# Fitting a nanobody to a bacterial toxin

A phenylalanine on a helix is the landmark of this site on a bacterial toxin, amid aliphatic and charged side chains from both helices and strands. The binder is a 122-residue nanobody, numbered sequentially rather than by an antibody scheme.

Toxin sequence: MSKKYFLTRKAAIDFENIIKYTLEEWGLNQVSIYQNQLKNRLNAIVTFPDLGRKHPKLTTDIYYVSEGKHYIFYRQCDDGIEILRFLHHQMDIIKHISDEL

Starting nanobody: QVQLQESGGGLVQAGGSLRLSCAASGNISRYLLMGWYRQAPGKERELVAGISPSGYLFYADSVKGRFTISRDNAKNTVYLQMNSLKPEDTAVYYCAVLKPDLSPNLNVPTYWGQGTQVTVSS

Backbone model:
């Protein structure tokens, strides 16, 4: 009931960059669609935190799920779910997430 | 909070021109799109023209070649130059800013001005 998600500063920047790219390449309609898909995935993580997979080279408390062309990295905290990053499937996960460790 | 002030509407004959201005104040950092929507009586509000911080331009098909959006970054002001106006361009024109409000949620609300009436007589 009181569980929710929180974005790190880097996750917020990641999301803003995704929306900027989507707007410029695909237009406003696709922004609305993809924003809702990402939001719905985050709500599913809050409801079912065990949905995600573990990455063998990351700490055991970091999980990720896929939505569209992006991975969503998160961990469980006392107050809910901390969203660490939104990384494109083609990005080097270890390089881009190491600052959150 | 974002505040938007439109000006430049009015009555004009078909074939004429108007220039709309929208001054934005408040926290507009990190906006995604600034532009203009319009709403004719009994119609839904539609996006007419938009400009992103990186210079991406959007125009509705119905206004391409007739309307030009531009931005003065120093004044946080966007302009809509409307040429070759037609009676079907008659509407209330709303300035709009699409700006993320992401912390802690993934919200990308649209902020609206009060609207300015444009009336094109035949």
């Amino acid at each position: 009931m009181s569980k929710k998600y929180f974005l790190t500063r880097k996750a917020a920047i990641d999301f803003e960059n995704i929306i900027k790219y989507t707007l410029e390449e695909w237009g406003l309609n696709q922004v609305s669609i993809y924003q809702n898909q990402l939001k719905n995935r985050l709500n599913a993580i809050v409801t079912f935190p065990d949905l995600g997979r573990k990455h063998p080279k990351l700490t055991t408390d970091i999980y990720y799920v896929s939505e569209g062309k992006h991975y969503i990295f998160y961990r469980q905290c006392d107050d809910g779910i901390e969203i660490l990053r939104f990384l494109h499937h083609q990005m080097d996960i270890i390089k881009h997430i190491s600052d959150e460790l | 909070q974002v505040q938007l002030q439109e000006s430049g509407g009015g009555l004009v004959q078909a074939g004429g021109s108007l220039r709309l201005s929208c001054a934005a104040s408040g926290n507009i950092s990190r906006y995604l799109l600034m532009g203009w929507y319009r709403q004719a009586p009994g119609k839904e509000r539609e996006l007419v023209a938009g400009i992103s911080p990186s210079g991406y331009l959007f125009y509705a098909d119905s206004v391409k070649g007739r309307f030009t959006i531009s931005r003065d970054n120093a004044k946080n002001t966007v302009y809509l130059q409307m040429n070759s106006l037609k009676p079907e361009d008659t509407a209330v024109y709303y300035c709009a800013v699409l700006k993320p409000d992401l912390s802690p949620n993934l919200n990308v609300p649209t902020y609206w001005g009060q609207g300015t009436q444009v009336t094109v007589s035949s």

Every structure and binding effect here comes from calculation, not experiment. All mutations are in the nanobody, and each variant is built on and compared with the reference, the best design so far. The first reference is the starting nanobody, which cannot be placed reliably on the toxin.

## 1. L102R+L106Y

Problem: What follows when L102R+L106Y makes CDR3 more polar?

Solution: The pair is predicted to destabilize the complex. Neither design has a trustworthy binding position, so contacts cannot explain why.

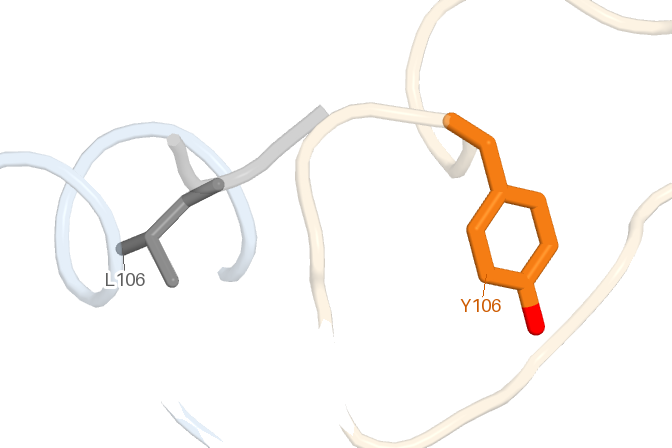
L106Y, with the old binder overlaid on the new pose, has no toxin residue near enough to draw; close-ups show old side chains gray, new ones orange and toxin residues blue. Here and below, any dashes link polar atoms that lie close in one sampled model; the text follows the consensus of the predictions, so the two can differ.

## 2. S54Y+L106I

Problem: How does S54Y+L106I fare, with a ring in CDR2 and a β-branched side chain in CDR3?

Solution: It is predicted to destabilize the complex. The placement remains uncertain and offers no structural explanation.

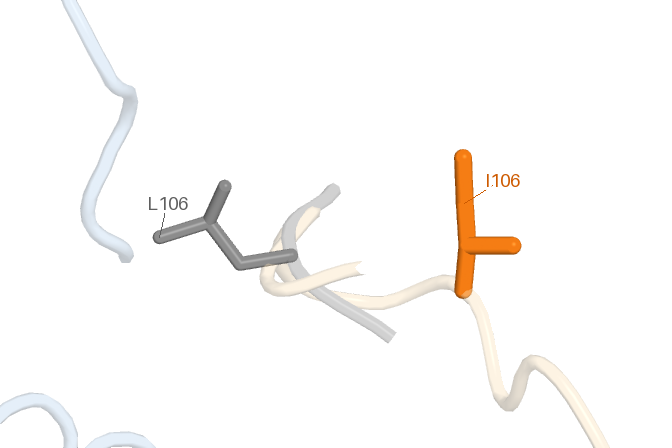
L106I, with the old binder overlaid on the new pose and no toxin residue within drawing range.

## 3. L32I+P53S

Problem: L32I+P53S reshapes a CDR1 side chain and removes a CDR2 proline. What is the effect?

Solution: The variant is predicted to stabilize the complex and becomes the reference. A credible binding arrangement emerges, with I32 against toxin I19 and K20, and S53 grazing K20. Isoleucine may suit that nonpolar patch, which includes the lysine's hydrocarbon stem, or losing proline may relax CDR2.

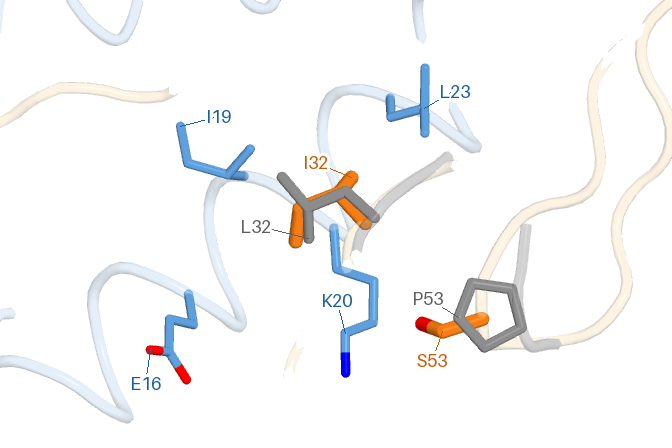
L32I and P53S beside toxin E16, I19, K20 and L23.

## 4. I32L+F58M

Problem: What if I32L+F58M restores leucine in CDR1 and replaces a CDR2 ring with a flexible chain?

Solution: This is predicted to destabilize the complex. In the reference, I32 meets toxin I19 and K20 while F58 rests on L23, but the variant can no longer be placed reliably. S53 is still present, so it does not secure the arrangement in this background.

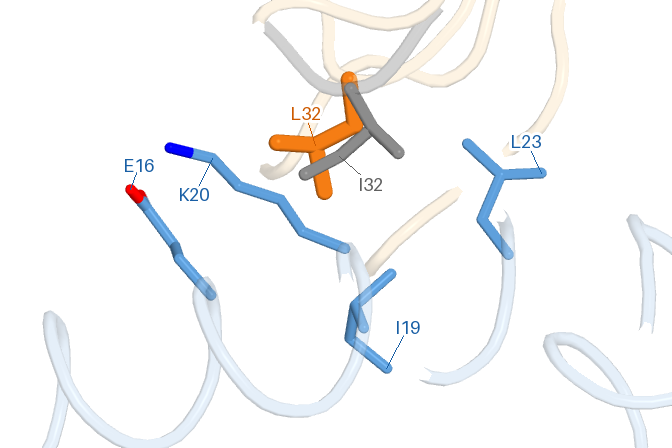
I32L near toxin E16, I19, K20 and L23.

## 5. P100F+N107D+V108L

Problem: How does CDR3 respond to P100F+N107D+V108L, which adds a ring, a charge and some length?

Solution: Together they are predicted to stabilize the complex, and all are kept. P100 touches toxin E16, whereas F100 also reaches F15. The hydrogen bond from N107 to toxin K39 becomes a salt bridge from D107. L108 retains valine's contacts with I19 and Q35 but not F15.

Elsewhere, the N105 backbone gains a hydrogen bond to toxin K39, L102 leaves F15, and the L106 backbone loses its bond to Y5. Aromatic packing and charge pairing plausibly outweigh these losses, though no mutation is tested alone.

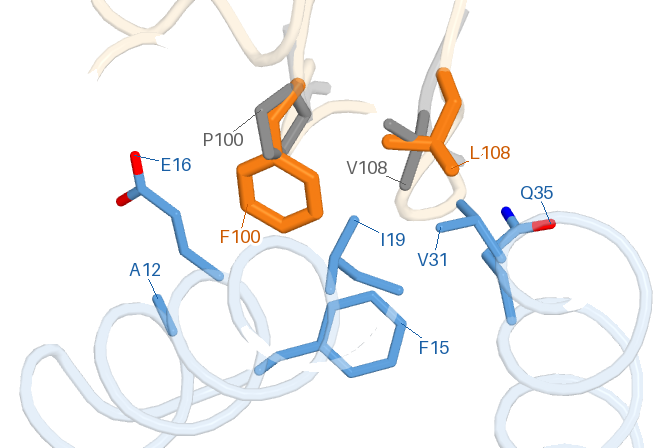
V108L and P100F with toxin A12, F15, E16, I19, V31 and Q35.

## 6. L33F+Y56V

Problem: L33F+Y56V adds a ring to CDR1 and takes one from CDR2. Where does the balance fall?

Solution: Predicted stability is essentially unchanged, and the reference stays. F33 extends leucine's contact with toxin L23 to L28. V56 lies against toxin E24 as tyrosine does, and S52 now nestles there too. Extra contact need not bring extra stability.

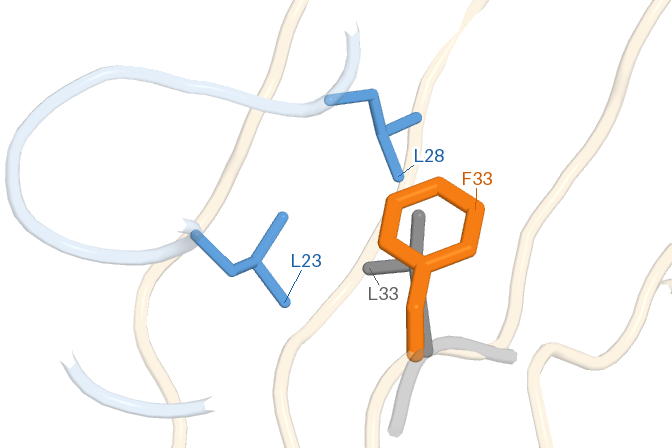
L33F beside toxin L23 and L28.

## 7. S52D+L106I

Problem: What does S52D+L106I do, with an acid in CDR2 and an isomer swap in CDR3?

Solution: It is predicted to destabilize the complex severely, leaving no dependable placement. In the reference, S52 hydrogen-bonds to toxin E24, which would probably repel an aspartate. L106 lies against toxin L7, F15 and K39, with its backbone bonded to Q35, and branching nearer the backbone could spoil that fit.

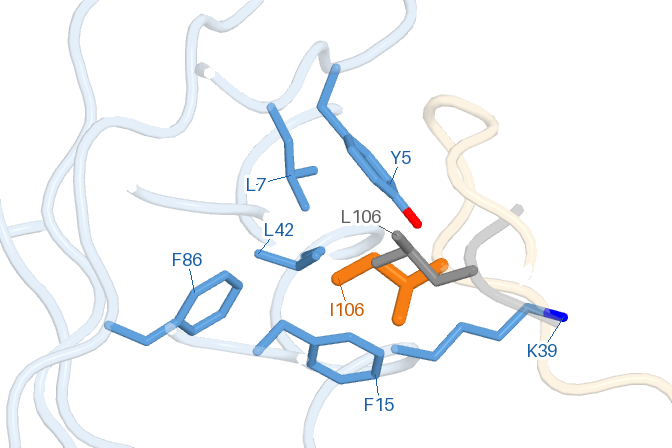
L106I among toxin Y5, L7, F15, K39, L42 and F86.

## 8. Y56V+L102P

Problem: What happens when Y56V+L102P pairs the smaller CDR2 side chain with a CDR3 proline?

Solution: The pair is predicted to stabilize the complex and is carried forward. V56 preserves tyrosine's contact with toxin E24, while P102 only brushes A12, where leucine sits more snugly. Contacts do not explain the gain, though proline may stiffen the loop in a useful shape.

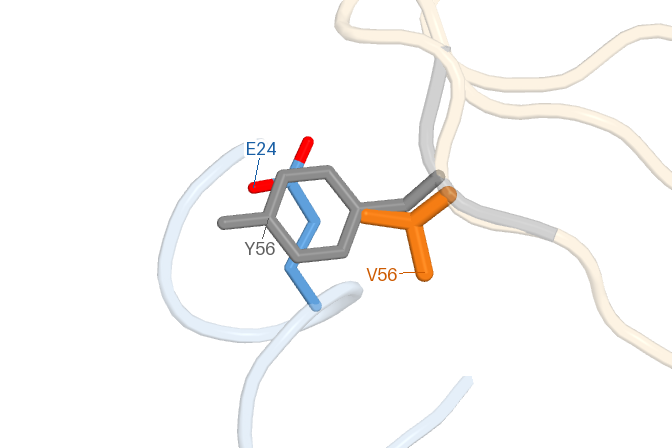
Y56V beside toxin E24.

## 9. S54L+F100K

Problem: S54L+F100K makes CDR2 greasier and puts a positive charge in CDR3. How does it compare?

Solution: It is predicted to destabilize the complex greatly, and the placement becomes uncertain. Leucine's side chain cannot supply the hydrogen bond from S54 to toxin E24. Lysine might seem a good partner for toxin E16, but it replaces a ring that covers both E16 and F15. Either loss could be responsible.

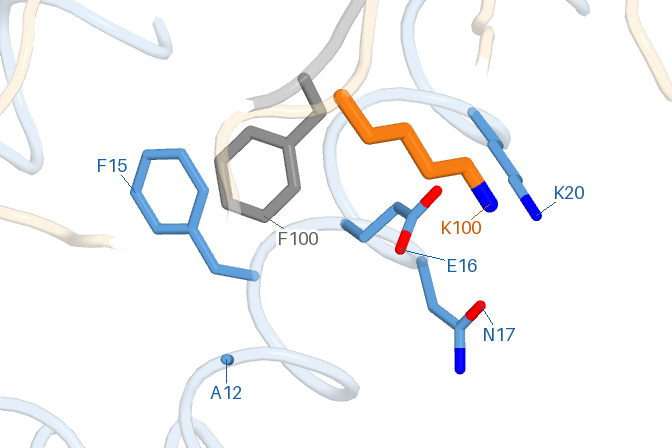
F100K, overlaid on the earlier design's pose, with toxin A12, F15, E16, N17 and K20.

## 10. F58S+L106M

Problem: What comes of F58S+L106M, a small polar residue in CDR2 and an unbranched one in CDR3?

Solution: These mutations are predicted to destabilize the complex. S58 gives up phenylalanine's contact with toxin L23 and finds no lasting partner. M106 keeps leucine's contacts with toxin Y5, L7 and F15 and the backbone bond to Q35, trading K39 for L42. Uncovering L23 seems the likelier cost.

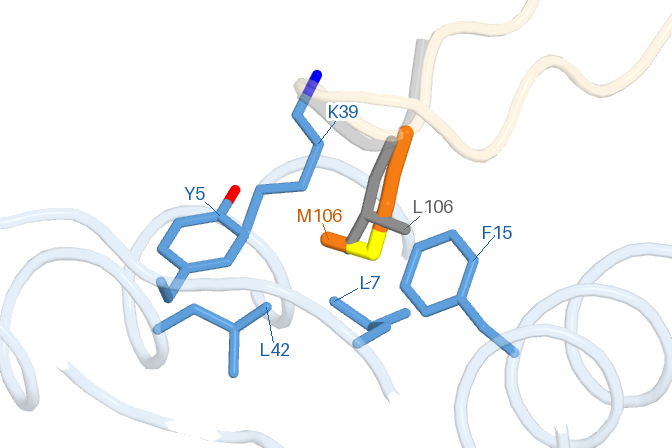
L106M with toxin Y5, L7, F15, K39 and L42.

## 11. P104N+L108P

Problem: What if P104N+L108P moves a proline along CDR3?

Solution: The move is predicted to destabilize the complex sharply. N104 loses proline's faint touch on toxin Y5, and P108 keeps Q35 but loses leucine's contact with I19. The N105 backbone bond to toxin K39 and the L106 contact with Y5 also disappear. F100 and P102 settle against toxin A12, and L106 against L42, suggesting that the loop shifts to a poorer fit.

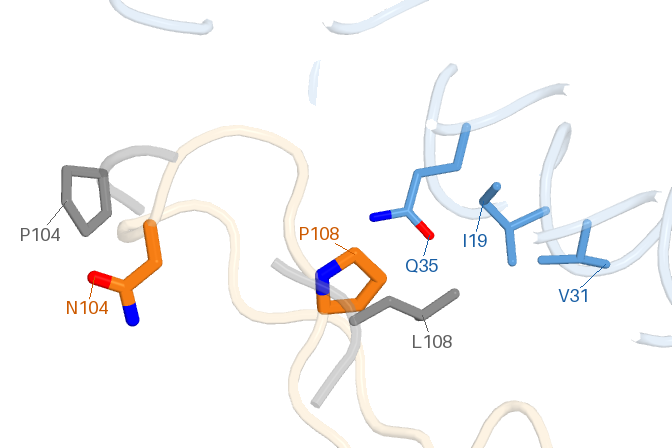
L108P and P104N with toxin I19, V31 and Q35.

## 12. Y31V+N105P

Problem: Y31V+N105P shrinks a CDR1 side chain and adds a proline to CDR3. What is the result?

Solution: The variant is predicted to stabilize the complex and takes over as the reference. Y31 has no persistent partner, and V31 only skims toxin K20. P105 retains asparagine's backbone hydrogen bond to toxin K39, as proline's carbonyl can still accept one. R30 gains contact with toxin E16, and P104 settles onto Y5. The benefit may therefore lie in better seating of neighbouring residues.

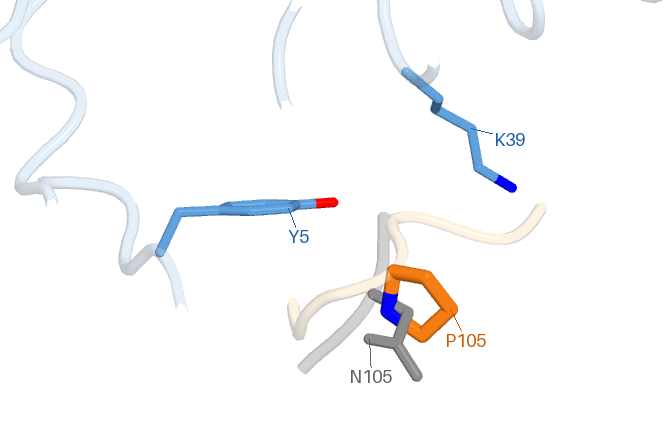
N105P with toxin Y5 and K39.

## 13. R30G+F58R

Problem: How does R30G+F58R fare, removing an arginine from CDR1 and adding one to CDR2?

Solution: It is predicted to destabilize the complex. G30 retains little of arginine's contact with toxin E16. R58 hydrogen-bonds to the backbone of toxin L23 and E24 in place of phenylalanine's packing against them, and L106 loses its backbone bond to Q35. The new bonds apparently fail to repay these losses.

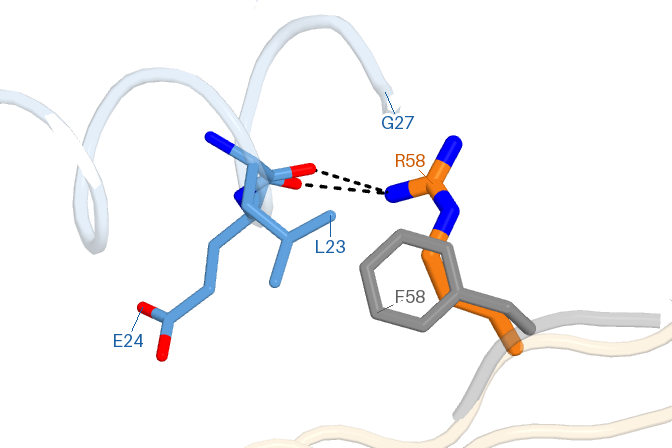
F58R with toxin L23, E24 and G27.

## 14. S53Q+L108W

Problem: What is the effect of larger side chains in CDR2 and CDR3, through S53Q+L108W?

Solution: The pair is predicted to destabilize the complex markedly. Q53 turns serine's glancing contact with toxin K20 into a hydrogen bond, and W108 adds toxin V31 and S32 to leucine's partners, I19 and Q35. However, I32 comes away from toxin K20, and the L106 backbone bond to Q35 breaks. The extra bulk may push established contacts apart.

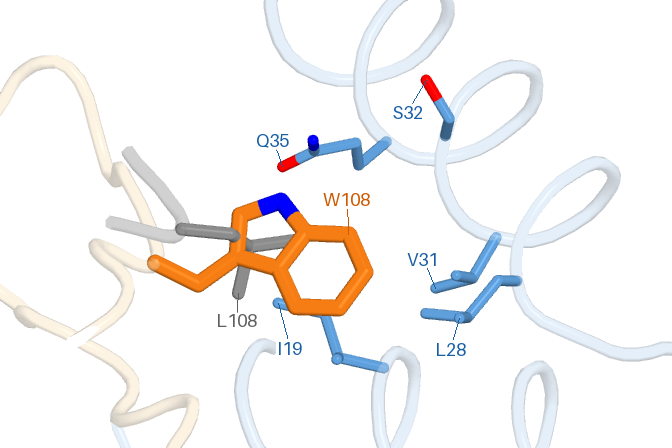
L108W among toxin I19, L28, V31, S32 and Q35.

## 15. L106F+L108K

Problem: What if L106F+L108K replaces the CDR3 leucines with a ring and a charge?

Solution: This is predicted to destabilize the complex heavily. F106 keeps leucine's contacts and adds toxin L42. K108 leaves toxin I19 and Q35 to touch V31 and hydrogen-bond to S32.

The changes spread: I32 moves from toxin I19 to L23, L33 loses L23, and R30 loses E16, while F100 gains I19 and P102 gains A12. Lysine probably suits the nonpolar I19 patch poorly, although the larger F106 may contribute to the rearrangement.

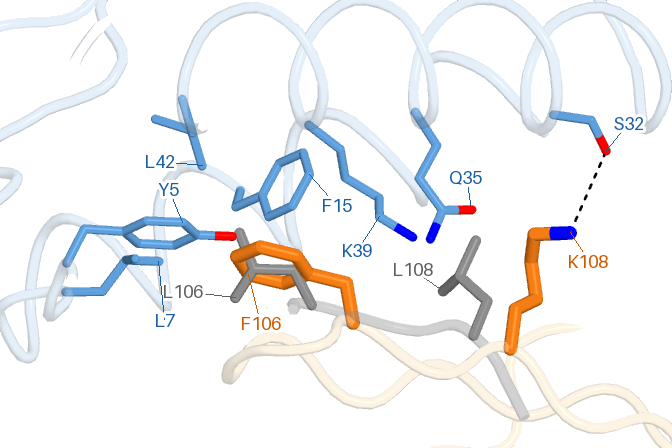
L106F and L108K with toxin Y5, L7, F15, S32, Q35, K39 and L42.

## 16. F58R+P105G

Problem: How does the CDR2 arginine do alongside a CDR3 glycine, in F58R+P105G?

Solution: The combination is predicted to destabilize the complex by a wide margin. R58 again exchanges ring packing for hydrogen bonds to the backbone of toxin L23 and E24. G105 keeps proline's backbone bond to toxin K39, and R30 even gains a salt bridge with E16. Contacts leave the size of the loss unexplained, but glycine may make the loop costlier to order.

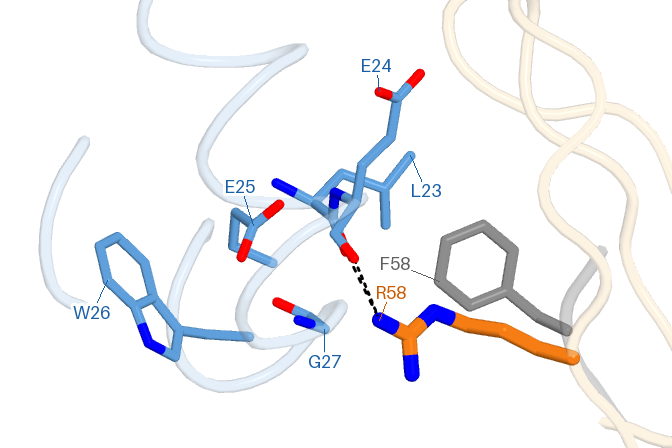
F58R beside toxin L23, E24, E25, W26 and G27.

## 17. F58L+F100L

Problem: What happens when F58L+F100L turns phenylalanines in CDR2 and CDR3 into leucines?

Solution: The swap is predicted to destabilize the complex. L58 keeps toxin L23 but loses E24, and S52 no longer lies snugly against E24. L100 meets toxin F15 and E16 just as phenylalanine does. Broad rings may cover these surfaces better, though the effects of the mutations cannot be separated.

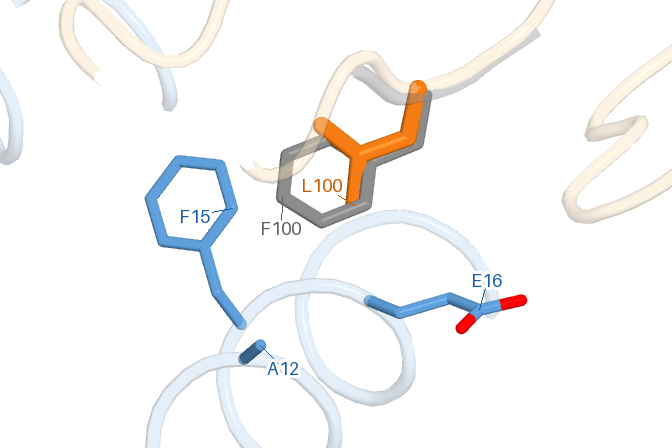
F100L with toxin A12, F15 and E16.

## What this toxin wants from a binder

The best design overall is variant 12, which carries Y31V+L32I+P53S+Y56V+P100F+L102P+N105P+N107D+V108L. It has a confidently modelled interface and is predicted to form a far more stable complex than the starting nanobody.

Final nanobody: QVQLQESGGGLVQAGGSLRLSCAASGNISRVILMGWYRQAPGKERELVAGISSSGVLFYADSVKGRFTISRDNAKNTVYLQMNSLKPEDTAVYYCAVLKFDPSPPLDLPTYWGQGTQVTVSS

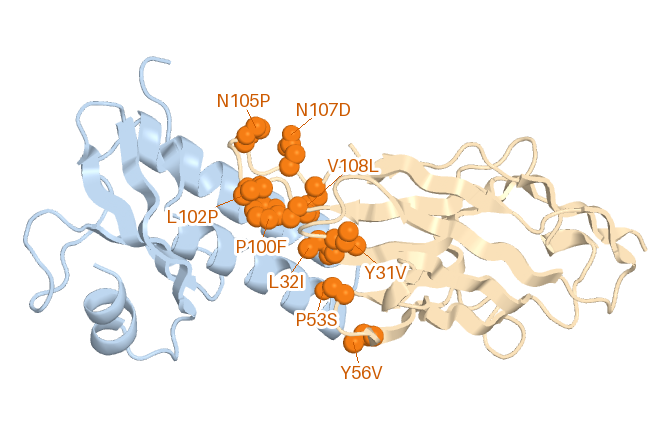
The final complex, with the toxin pale blue, the nanobody pale orange and side chains that differ from the start as orange spheres.

Because mutations come in groups, preferences at single positions are inferences. In CDR3, the predictions favor an aromatic F100 against toxin F15 and E16, and an acidic D107 paired with K39. Medium-sized nonpolar side chains suit positions 106 and 108: L106 meets toxin Y5, L7, F15 and K39, and L108 covers I19 and Q35. Prolines at 102, 104 and 105 may hold the loop in shape, supporting backbone bonds from P105 to toxin K39 and from L106 to Q35.

In CDR1, they favor R30 against toxin E16, nonpolar I32 on I19 and K20, and leucine or possibly phenylalanine at 33 on L23 and L28. In CDR2, the small hydroxyl side chains of S52 and S54 bond to toxin E24, V56 lies beside it, and an aromatic F58 covers L23 and E24.

The predictions argue against an acid facing toxin E24, giving up the rings at 58 or 100, glycine at 105, and proline, tryptophan or lysine at 108. They favor keeping these complementary contacts intact over adding new ones at their expense.